Q: What are the target and the starting binder?

A: The target is an EAL domain-containing protein from Paracoccaceae, possibly just one domain of it: MYSTEISPVVFNPANRVFEALVTFRENNDIERIPCSLRFPIDATPSQVIPALLRQAREKRKNNRILLVSRLDSATAPRAA

The starting binder is a nanobody of 121 residues: QVQLVESGGGLVQAGGSLRLSCAASGRIYSNYYIGWFRQAPGKEREFVAVVSLSSGSTDYAHSVKGRFTISRDNAKNTVYLQMNSLKPEDTAVYYCAVGPLAFLEEAYDYWGQGTQVTVSS

The two are predicted to dock like this:
Amino acid sequence: MYSTEISPVVFNPANRVFEALVTFRENNDIERIPCSLRFPIDATPSQVIPALLRQAREKRKNNRILLVSRLDSATAPRAA
Amino acid sequence: QVQLVESGGGLVQAGGSLRLSCAASGRIYSNYYIGWFRQAPGKEREFVAVVSLSSGSTDYAHSVKGRFTISRDNAKNTVYLQMNSLKPEDTAVYYCAVGPLAFLEEAYDYWGQGTQVTVSS
């Protein structure tokens, strides 16, 4: 089962961004992606929601790339 | 992993003041927020105040604006909530939390244990 849900969009006046939490469900896996984007304060949901969803998909893709990419080798240099 | 420890709660008469502290240990991303939330008995937890770690900008719930002030010390690992002109309706357990979004409670990654504030009339 695959689904994507977005929380209510709220405006953050401290940093002048719209915020939402996007939840991706992929079978038994759940991934929650915090999203924020700058838009004019009078922006409508039809303007902001698609942009937040695009940001969520990009962040999820980047997270999966980081999970595949390797950190330094498992044999880290000894400090001593 | 981040640990948050609140302190400074207690019993105070209406009109009095308290200063809450939130001591953070561990590494916090510079684009994160530290916020204060509170939960009164039988009520849902509600937002109180927030500070952006990147900009230093703050915001407050309408019910506390003008009475409460959130601030950071020079070490940047401790956040304070100065609560003035306290009312019985401010009675609650106060929590500090840290996360990547300011106003979505579900996005806060780390939470303190809470500190009780009781305001008597």

Q: Where does the nanobody sit?

A: It covers target strand residues V10 to N12, E19 to L21 and P34 to S36, along with loop residues S7, P8 and P13 to N15. The binder's CDR1 and CDR2 gather around target A14 and N15, while CDR3 lies against the strands. Numbering is sequential along each chain and follows no antibody scheme. All structures and binding outcomes here are computational estimates, and none has been measured.

Q: What does F103Y do? In CDR3, F103 packs against target N12 and P13, and its backbone hydrogen-bonds to target E19.

A: It is predicted to be deleterious relative to the starting design, which remains the baseline. Tyrosine keeps those contacts and also reaches target V10. The added hydroxyl finds no hydrogen-bond partner on the target, so it may bring bulk and a desolvation cost with little return.

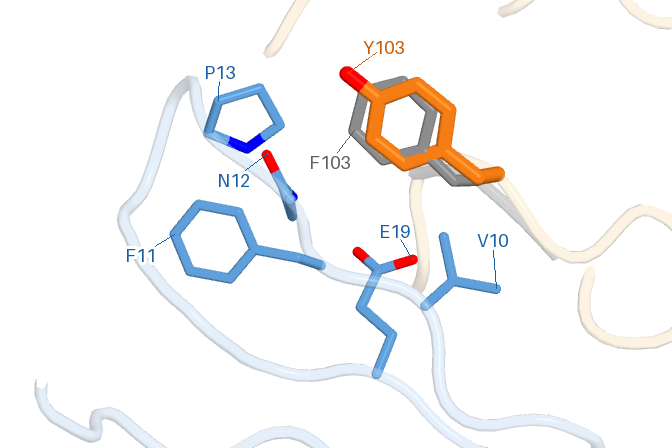
F103Y is shown beside target V10, F11, N12, P13 and E19, with the old side chain in gray, the new one in orange and target residues in blue. Throughout, dashed lines are the polar contacts of just the one model drawn; the text counts only contacts that most of the models share.

Q: And F103L, which replaces the same ring next to target N12 and P13 with an aliphatic side chain?

A: This mutation is predicted to be beneficial and joins the baseline. Leucine keeps the packing on target N12 and the backbone bond to E19, but loses P13. Together with the tyrosine result, this suggests that a smaller nonpolar group fits more comfortably, even though it touches less.

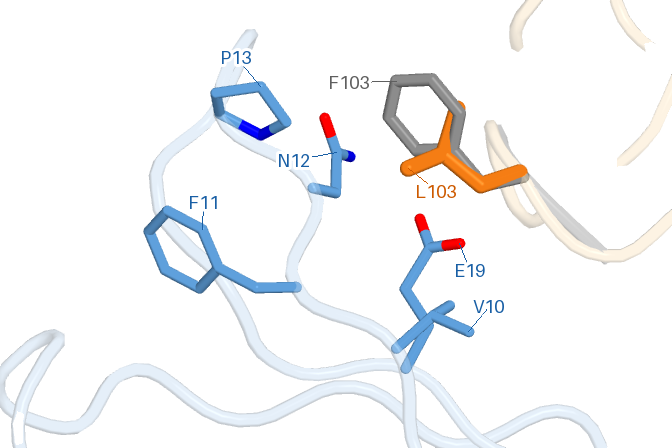
F103L is shown with target V10, F11, N12, P13 and E19.

Q: In CDR1, Y33 hydrogen-bonds to target N12 and N15 and packs against N15. How does Y33T fare?

A: The prediction is strongly deleterious, and the binder has no reliable modelled placement. Threonine also has a hydroxyl, but probably holds it too near the backbone to reach both asparagines.

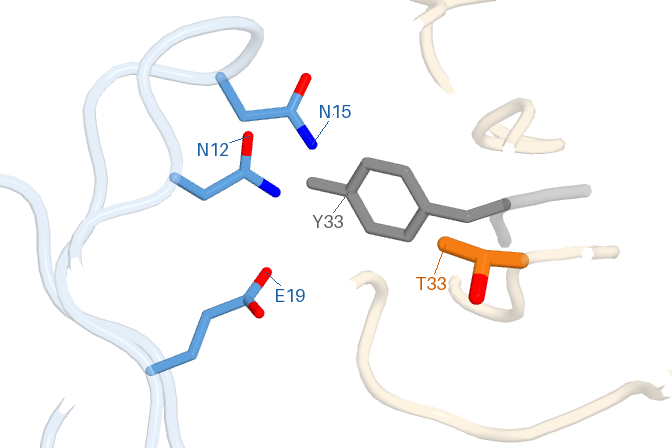
Y33T is shown with target N12, N15 and E19.

Q: What about Y33K, a longer side chain in place of the tyrosine that bonds to those two target asparagines?

A: It too is predicted to be highly deleterious, leaving the docking uncertain. Lysine has length and can donate hydrogen bonds, but a flexible, charged chain is likely a poor substitute for a rigid ring.

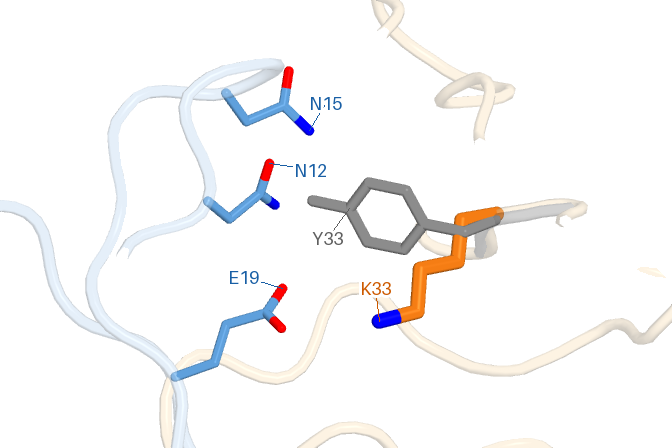
Y33K is laid onto the earlier design's pose, beside target N12, N15 and E19.

Q: S54 in CDR2 only grazes target N15. What happens with S54Y?

A: A large deleterious effect is predicted. The tyrosine makes no consistent contact with the target. Its bulk might disturb the loop in which binder S52 and S55 bond to target N15, though the contacts alone do not establish a cause.

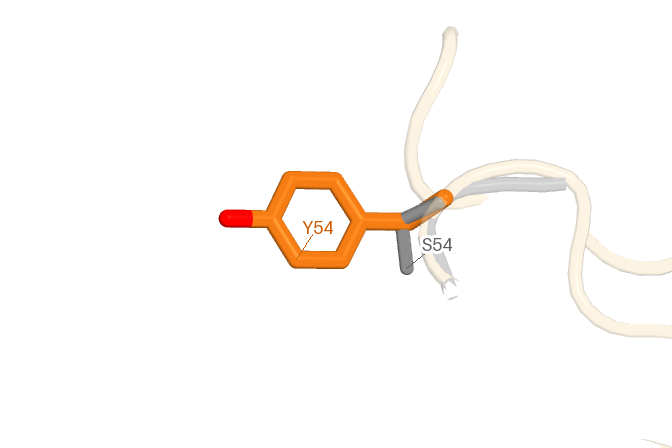
S54Y is shown with the old binder laid onto the new pose, and no target residue is close enough to be drawn.

Q: L101 in CDR3 packs against target E19 and P34. What does L101F do?

A: It is predicted to be severely deleterious, and no dependable binding arrangement emerges. Phenylalanine is still hydrophobic, so shape is the likelier problem: a broad, flat ring may not fit where leucine does.

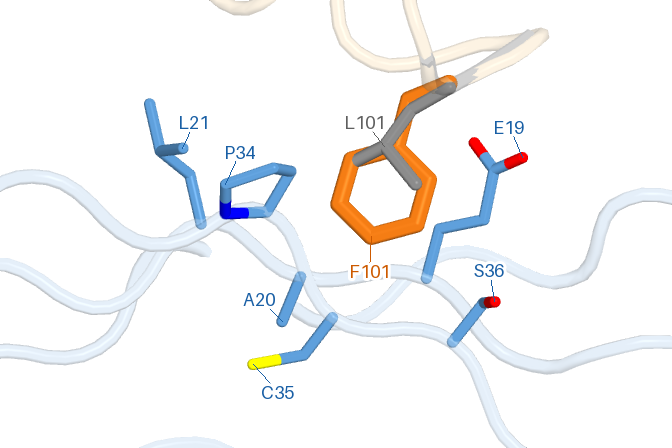
L101F is laid onto the earlier design's pose, beside target E19, A20, L21, P34, C35 and S36.

Q: Its neighbor A102 rests against target N12 in this baseline and makes a backbone hydrogen bond to target E19. How about A102T?

A: That change is predicted to be strongly deleterious, with the binder's position left unresolved. Threonine branches right beside the backbone and could crowd the close approach that the hydrogen bond needs.

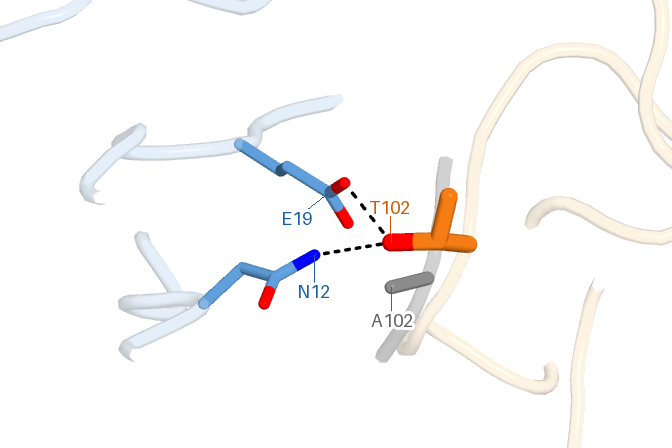
A102T is shown with target N12 and E19.

Q: Y33E puts an acid where the tyrosine bonds to target N12 and N15. What is the result?

A: The predicted effect is highly deleterious, and the complex cannot be modelled with confidence. A carboxylate can accept hydrogen bonds from asparagine, but it lacks the ring's reach and packing surface. Its charge may also be unwelcome near target E19.

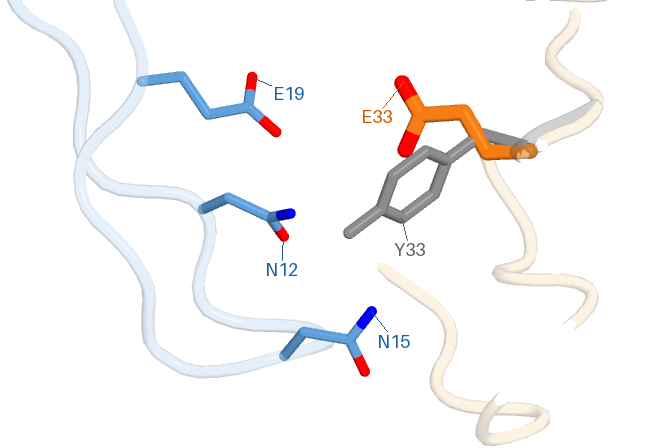
Y33E is laid onto the earlier design's pose, beside target N12, N15 and E19.

Q: L101I swaps the leucine on target E19 and P34 for its isomer. How does that go?

A: It is predicted to be deleterious by a wide margin, again without a trustworthy placement. Size and hydrophobicity are essentially unchanged, and only the branch point moves. With phenylalanine also disfavored, this position seems to need leucine's particular shape.

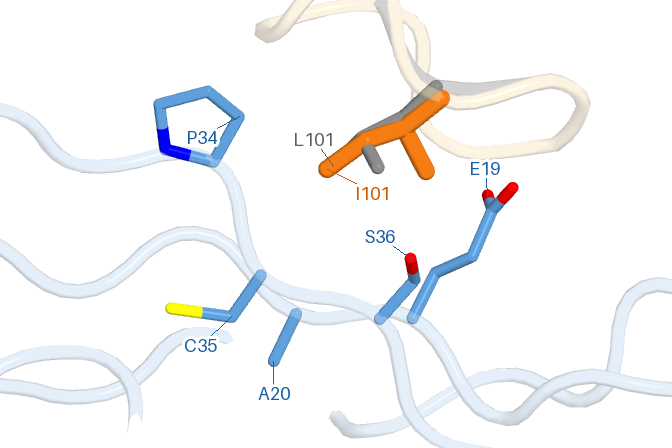
L101I is laid onto the earlier design's pose, beside target E19, A20, P34, C35 and S36.

Q: Y33Q offers an uncharged amide to target N12 and N15, the tyrosine's hydrogen-bond partners. What is predicted?

A: A strongly deleterious outcome, with no well-defined docking. Amides can pair well with each other, so hydrogen-bonding ability alone appears insufficient here. The ring probably matters both for packing and for aiming the hydroxyl.

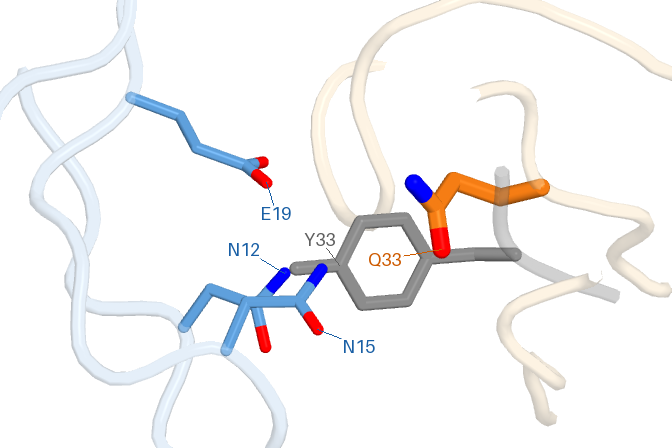
Y33Q is shown with target N12, N15 and E19.

Q: L104 in CDR3 packs against target V10, E19 and A20. What does L104I do?

A: The mutation is predicted to be beneficial, so the baseline now carries F103L+L104I. Isoleucine touches the same target residues, so the contacts do not explain the gain. It may fit this largely nonpolar patch more snugly, or its branching may favor an extended backbone. The same swap thus has opposite predicted effects at binder positions 101 and 104.

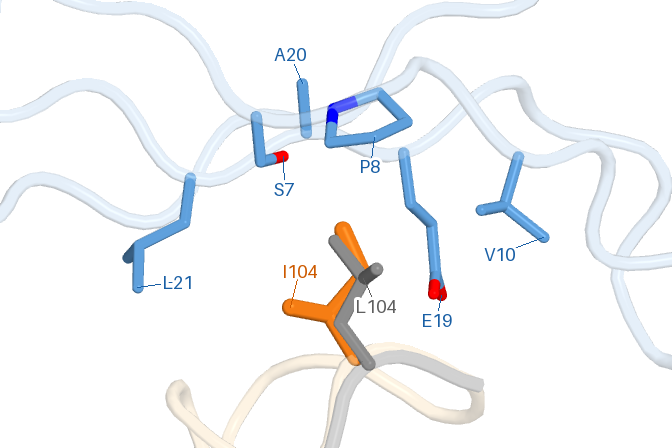
L104I is shown with target S7, P8, V10, E19, A20 and L21.

Q: T58 in CDR2 just brushes target A14. What about T58V?

A: It is predicted to be neutral and is not carried forward. Valine stays at the same margin of the interface, which suggests that the threonine hydroxyl adds little. Binder A102 regains its packing on target N12, without an evident benefit.

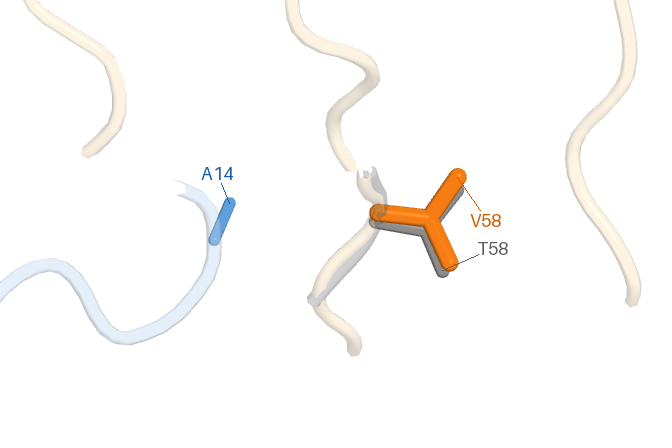
T58V is shown with target A14.

Q: Y33V puts a small nonpolar group where the tyrosine bonds to target N12 and N15. How does it compare?

A: It is predicted to be severely deleterious, and where the binder would sit is unclear. Valine's side chain can make neither hydrogen bond and is probably too short to replace the ring's packing.

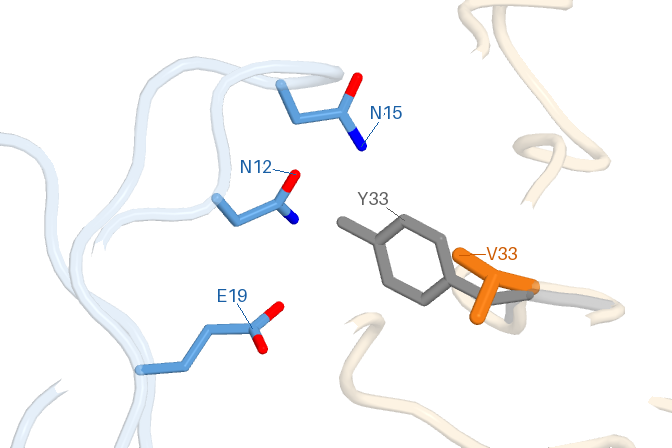
Y33V is laid onto the earlier design's pose, beside target N12, N15 and E19.

Q: In the current baseline, A102 engages target E19 through a backbone hydrogen bond. What happens with A102P?

A: The prediction is highly deleterious, with no reliable arrangement of the complex. Proline has no backbone NH to donate and restricts the loop's shape. Since threonine keeps its NH and is also disfavored, lack of room may contribute as well.

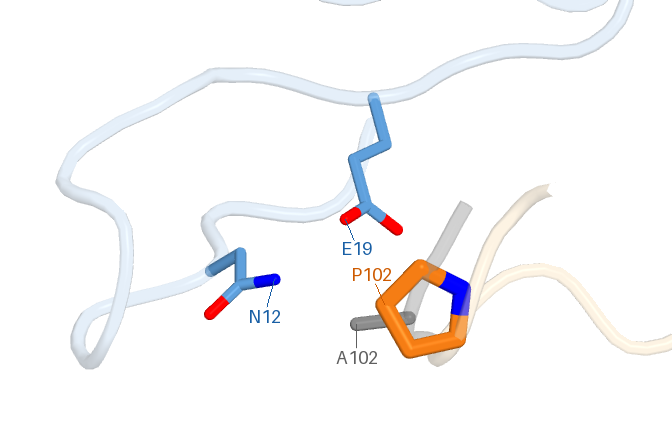
A102P is shown with target N12 and E19.

Q: And T58I, a larger hydrophobic group for the threonine that skims target A14?

A: This is predicted to be neutral, and the baseline keeps threonine. Like valine, isoleucine hardly meets target A14, so the extra nonpolar surface seems to have little to pack against.

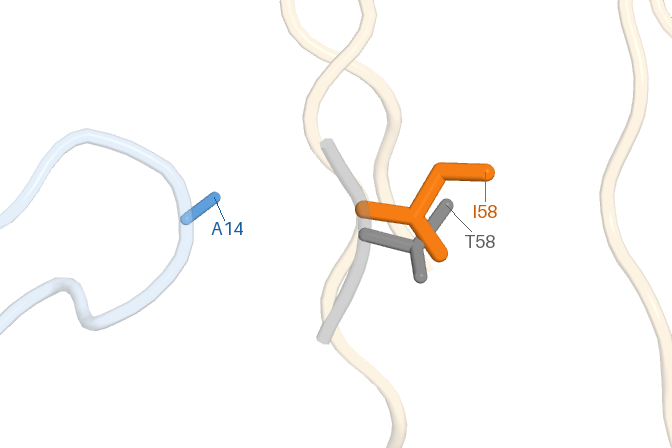
T58I is shown with target A14.

Q: Y33H puts a different aromatic ring at the position that bonds to target N12 and N15 and packs on N15. What follows?

A: A large deleterious effect is predicted. Histidine keeps a hydrogen bond to target N15, but loses both the bond to N12 and the packing on N15. The smaller ring seems to do only part of tyrosine's job, supporting the idea that reach, packing and hydrogen bonding are needed together.

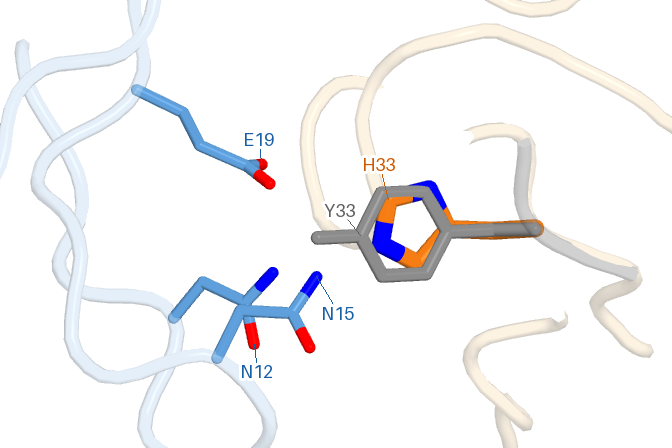
Y33H is shown with target N12, N15 and E19.

Q: S57 in CDR2 packs against target A14 in the baseline. What does S57K do?

A: Its predicted effect is neutral, so serine stays. Lysine also packs on target A14 and forms no salt bridge with the target. Its charged tip can probably remain in solvent at this edge of the site.

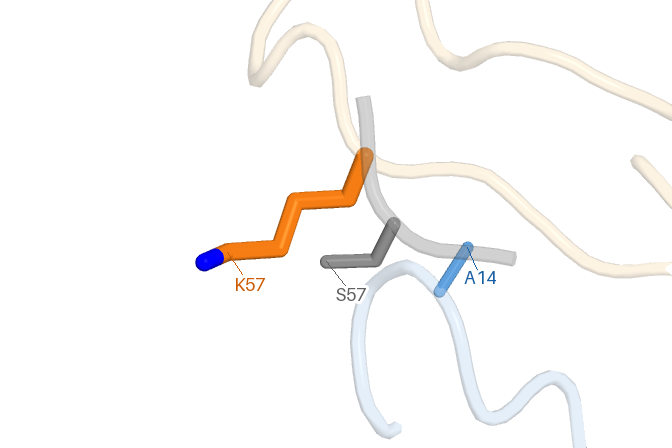
S57K is shown with target A14.

Q: A102R places a positive charge on the residue whose backbone bonds to target E19. How does that variant fare?

A: It is predicted to be strongly deleterious, and the binding mode becomes uncertain. Arginine could in principle pair with the glutamate, but every replacement tried here is larger than alanine and disfavored. The likeliest common cause is too little room.

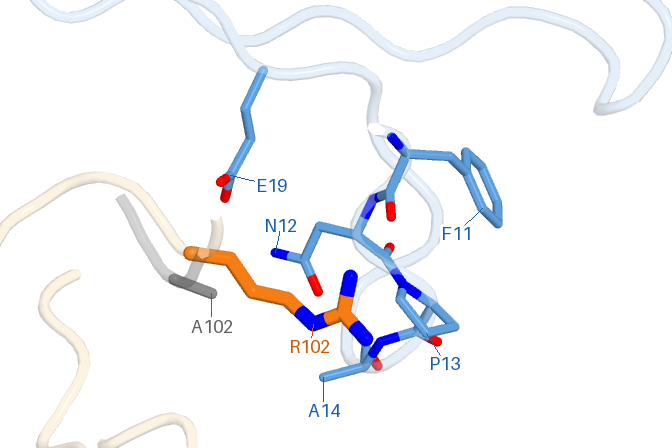
A102R is laid onto the earlier design's pose, beside target F11, N12, P13, A14 and E19.

Q: Which design is best overall?

A: The nanobody with F103L+L104I, which is predicted to be far better than the start, though its modelled interface is only moderately confident. Its sequence is: QVQLVESGGGLVQAGGSLRLSCAASGRIYSNYYIGWFRQAPGKEREFVAVVSLSSGSTDYAHSVKGRFTISRDNAKNTVYLQMNSLKPEDTAVYYCAVGPLALIEEAYDYWGQGTQVTVSS

Compared with the start, binder D59 now packs on target P13. The salt bridge from binder E106 to target R32 is absent, as is the hydrogen bond from binder S57 to the backbone of target A14.

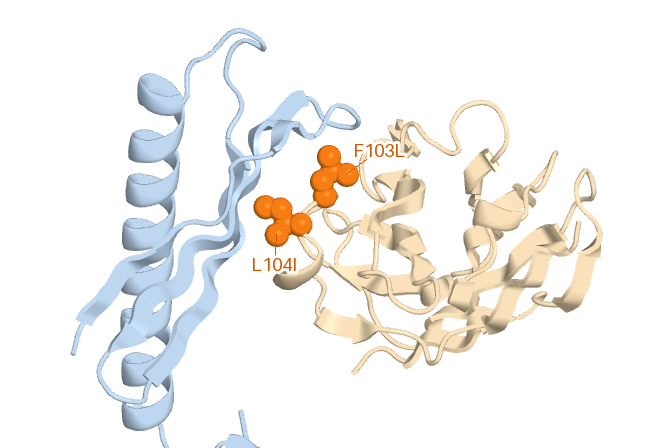
The whole final complex is shown with the target in pale blue, the binder in pale orange and the side chains that differ from the start as orange spheres.

Q: So what does this target want from a binder?

A: The predictions favor tyrosine at binder position 33, bridging target N12 and N15. Binder S52 and S55 also bond to N15, though neither is varied here. In CDR3 they favor leucine at 101 against target E19 and P34, a small alanine at 102, leucine at 103 against target N12, and isoleucine at 104 against target V10, E19 and A20. The backbone at 102 and 103 holds target E19 throughout the successive baselines.

Binder positions 57 and 58 tolerate the changes tried but gain nothing from them. The predictions argue against replacing Y33, putting a bulky ring at 54, reshaping L101, enlarging A102 or using an aromatic residue at 103. Overall, they favor a precise polar contact with the two target asparagines, beside compact aliphatic side chains fitted to the strands.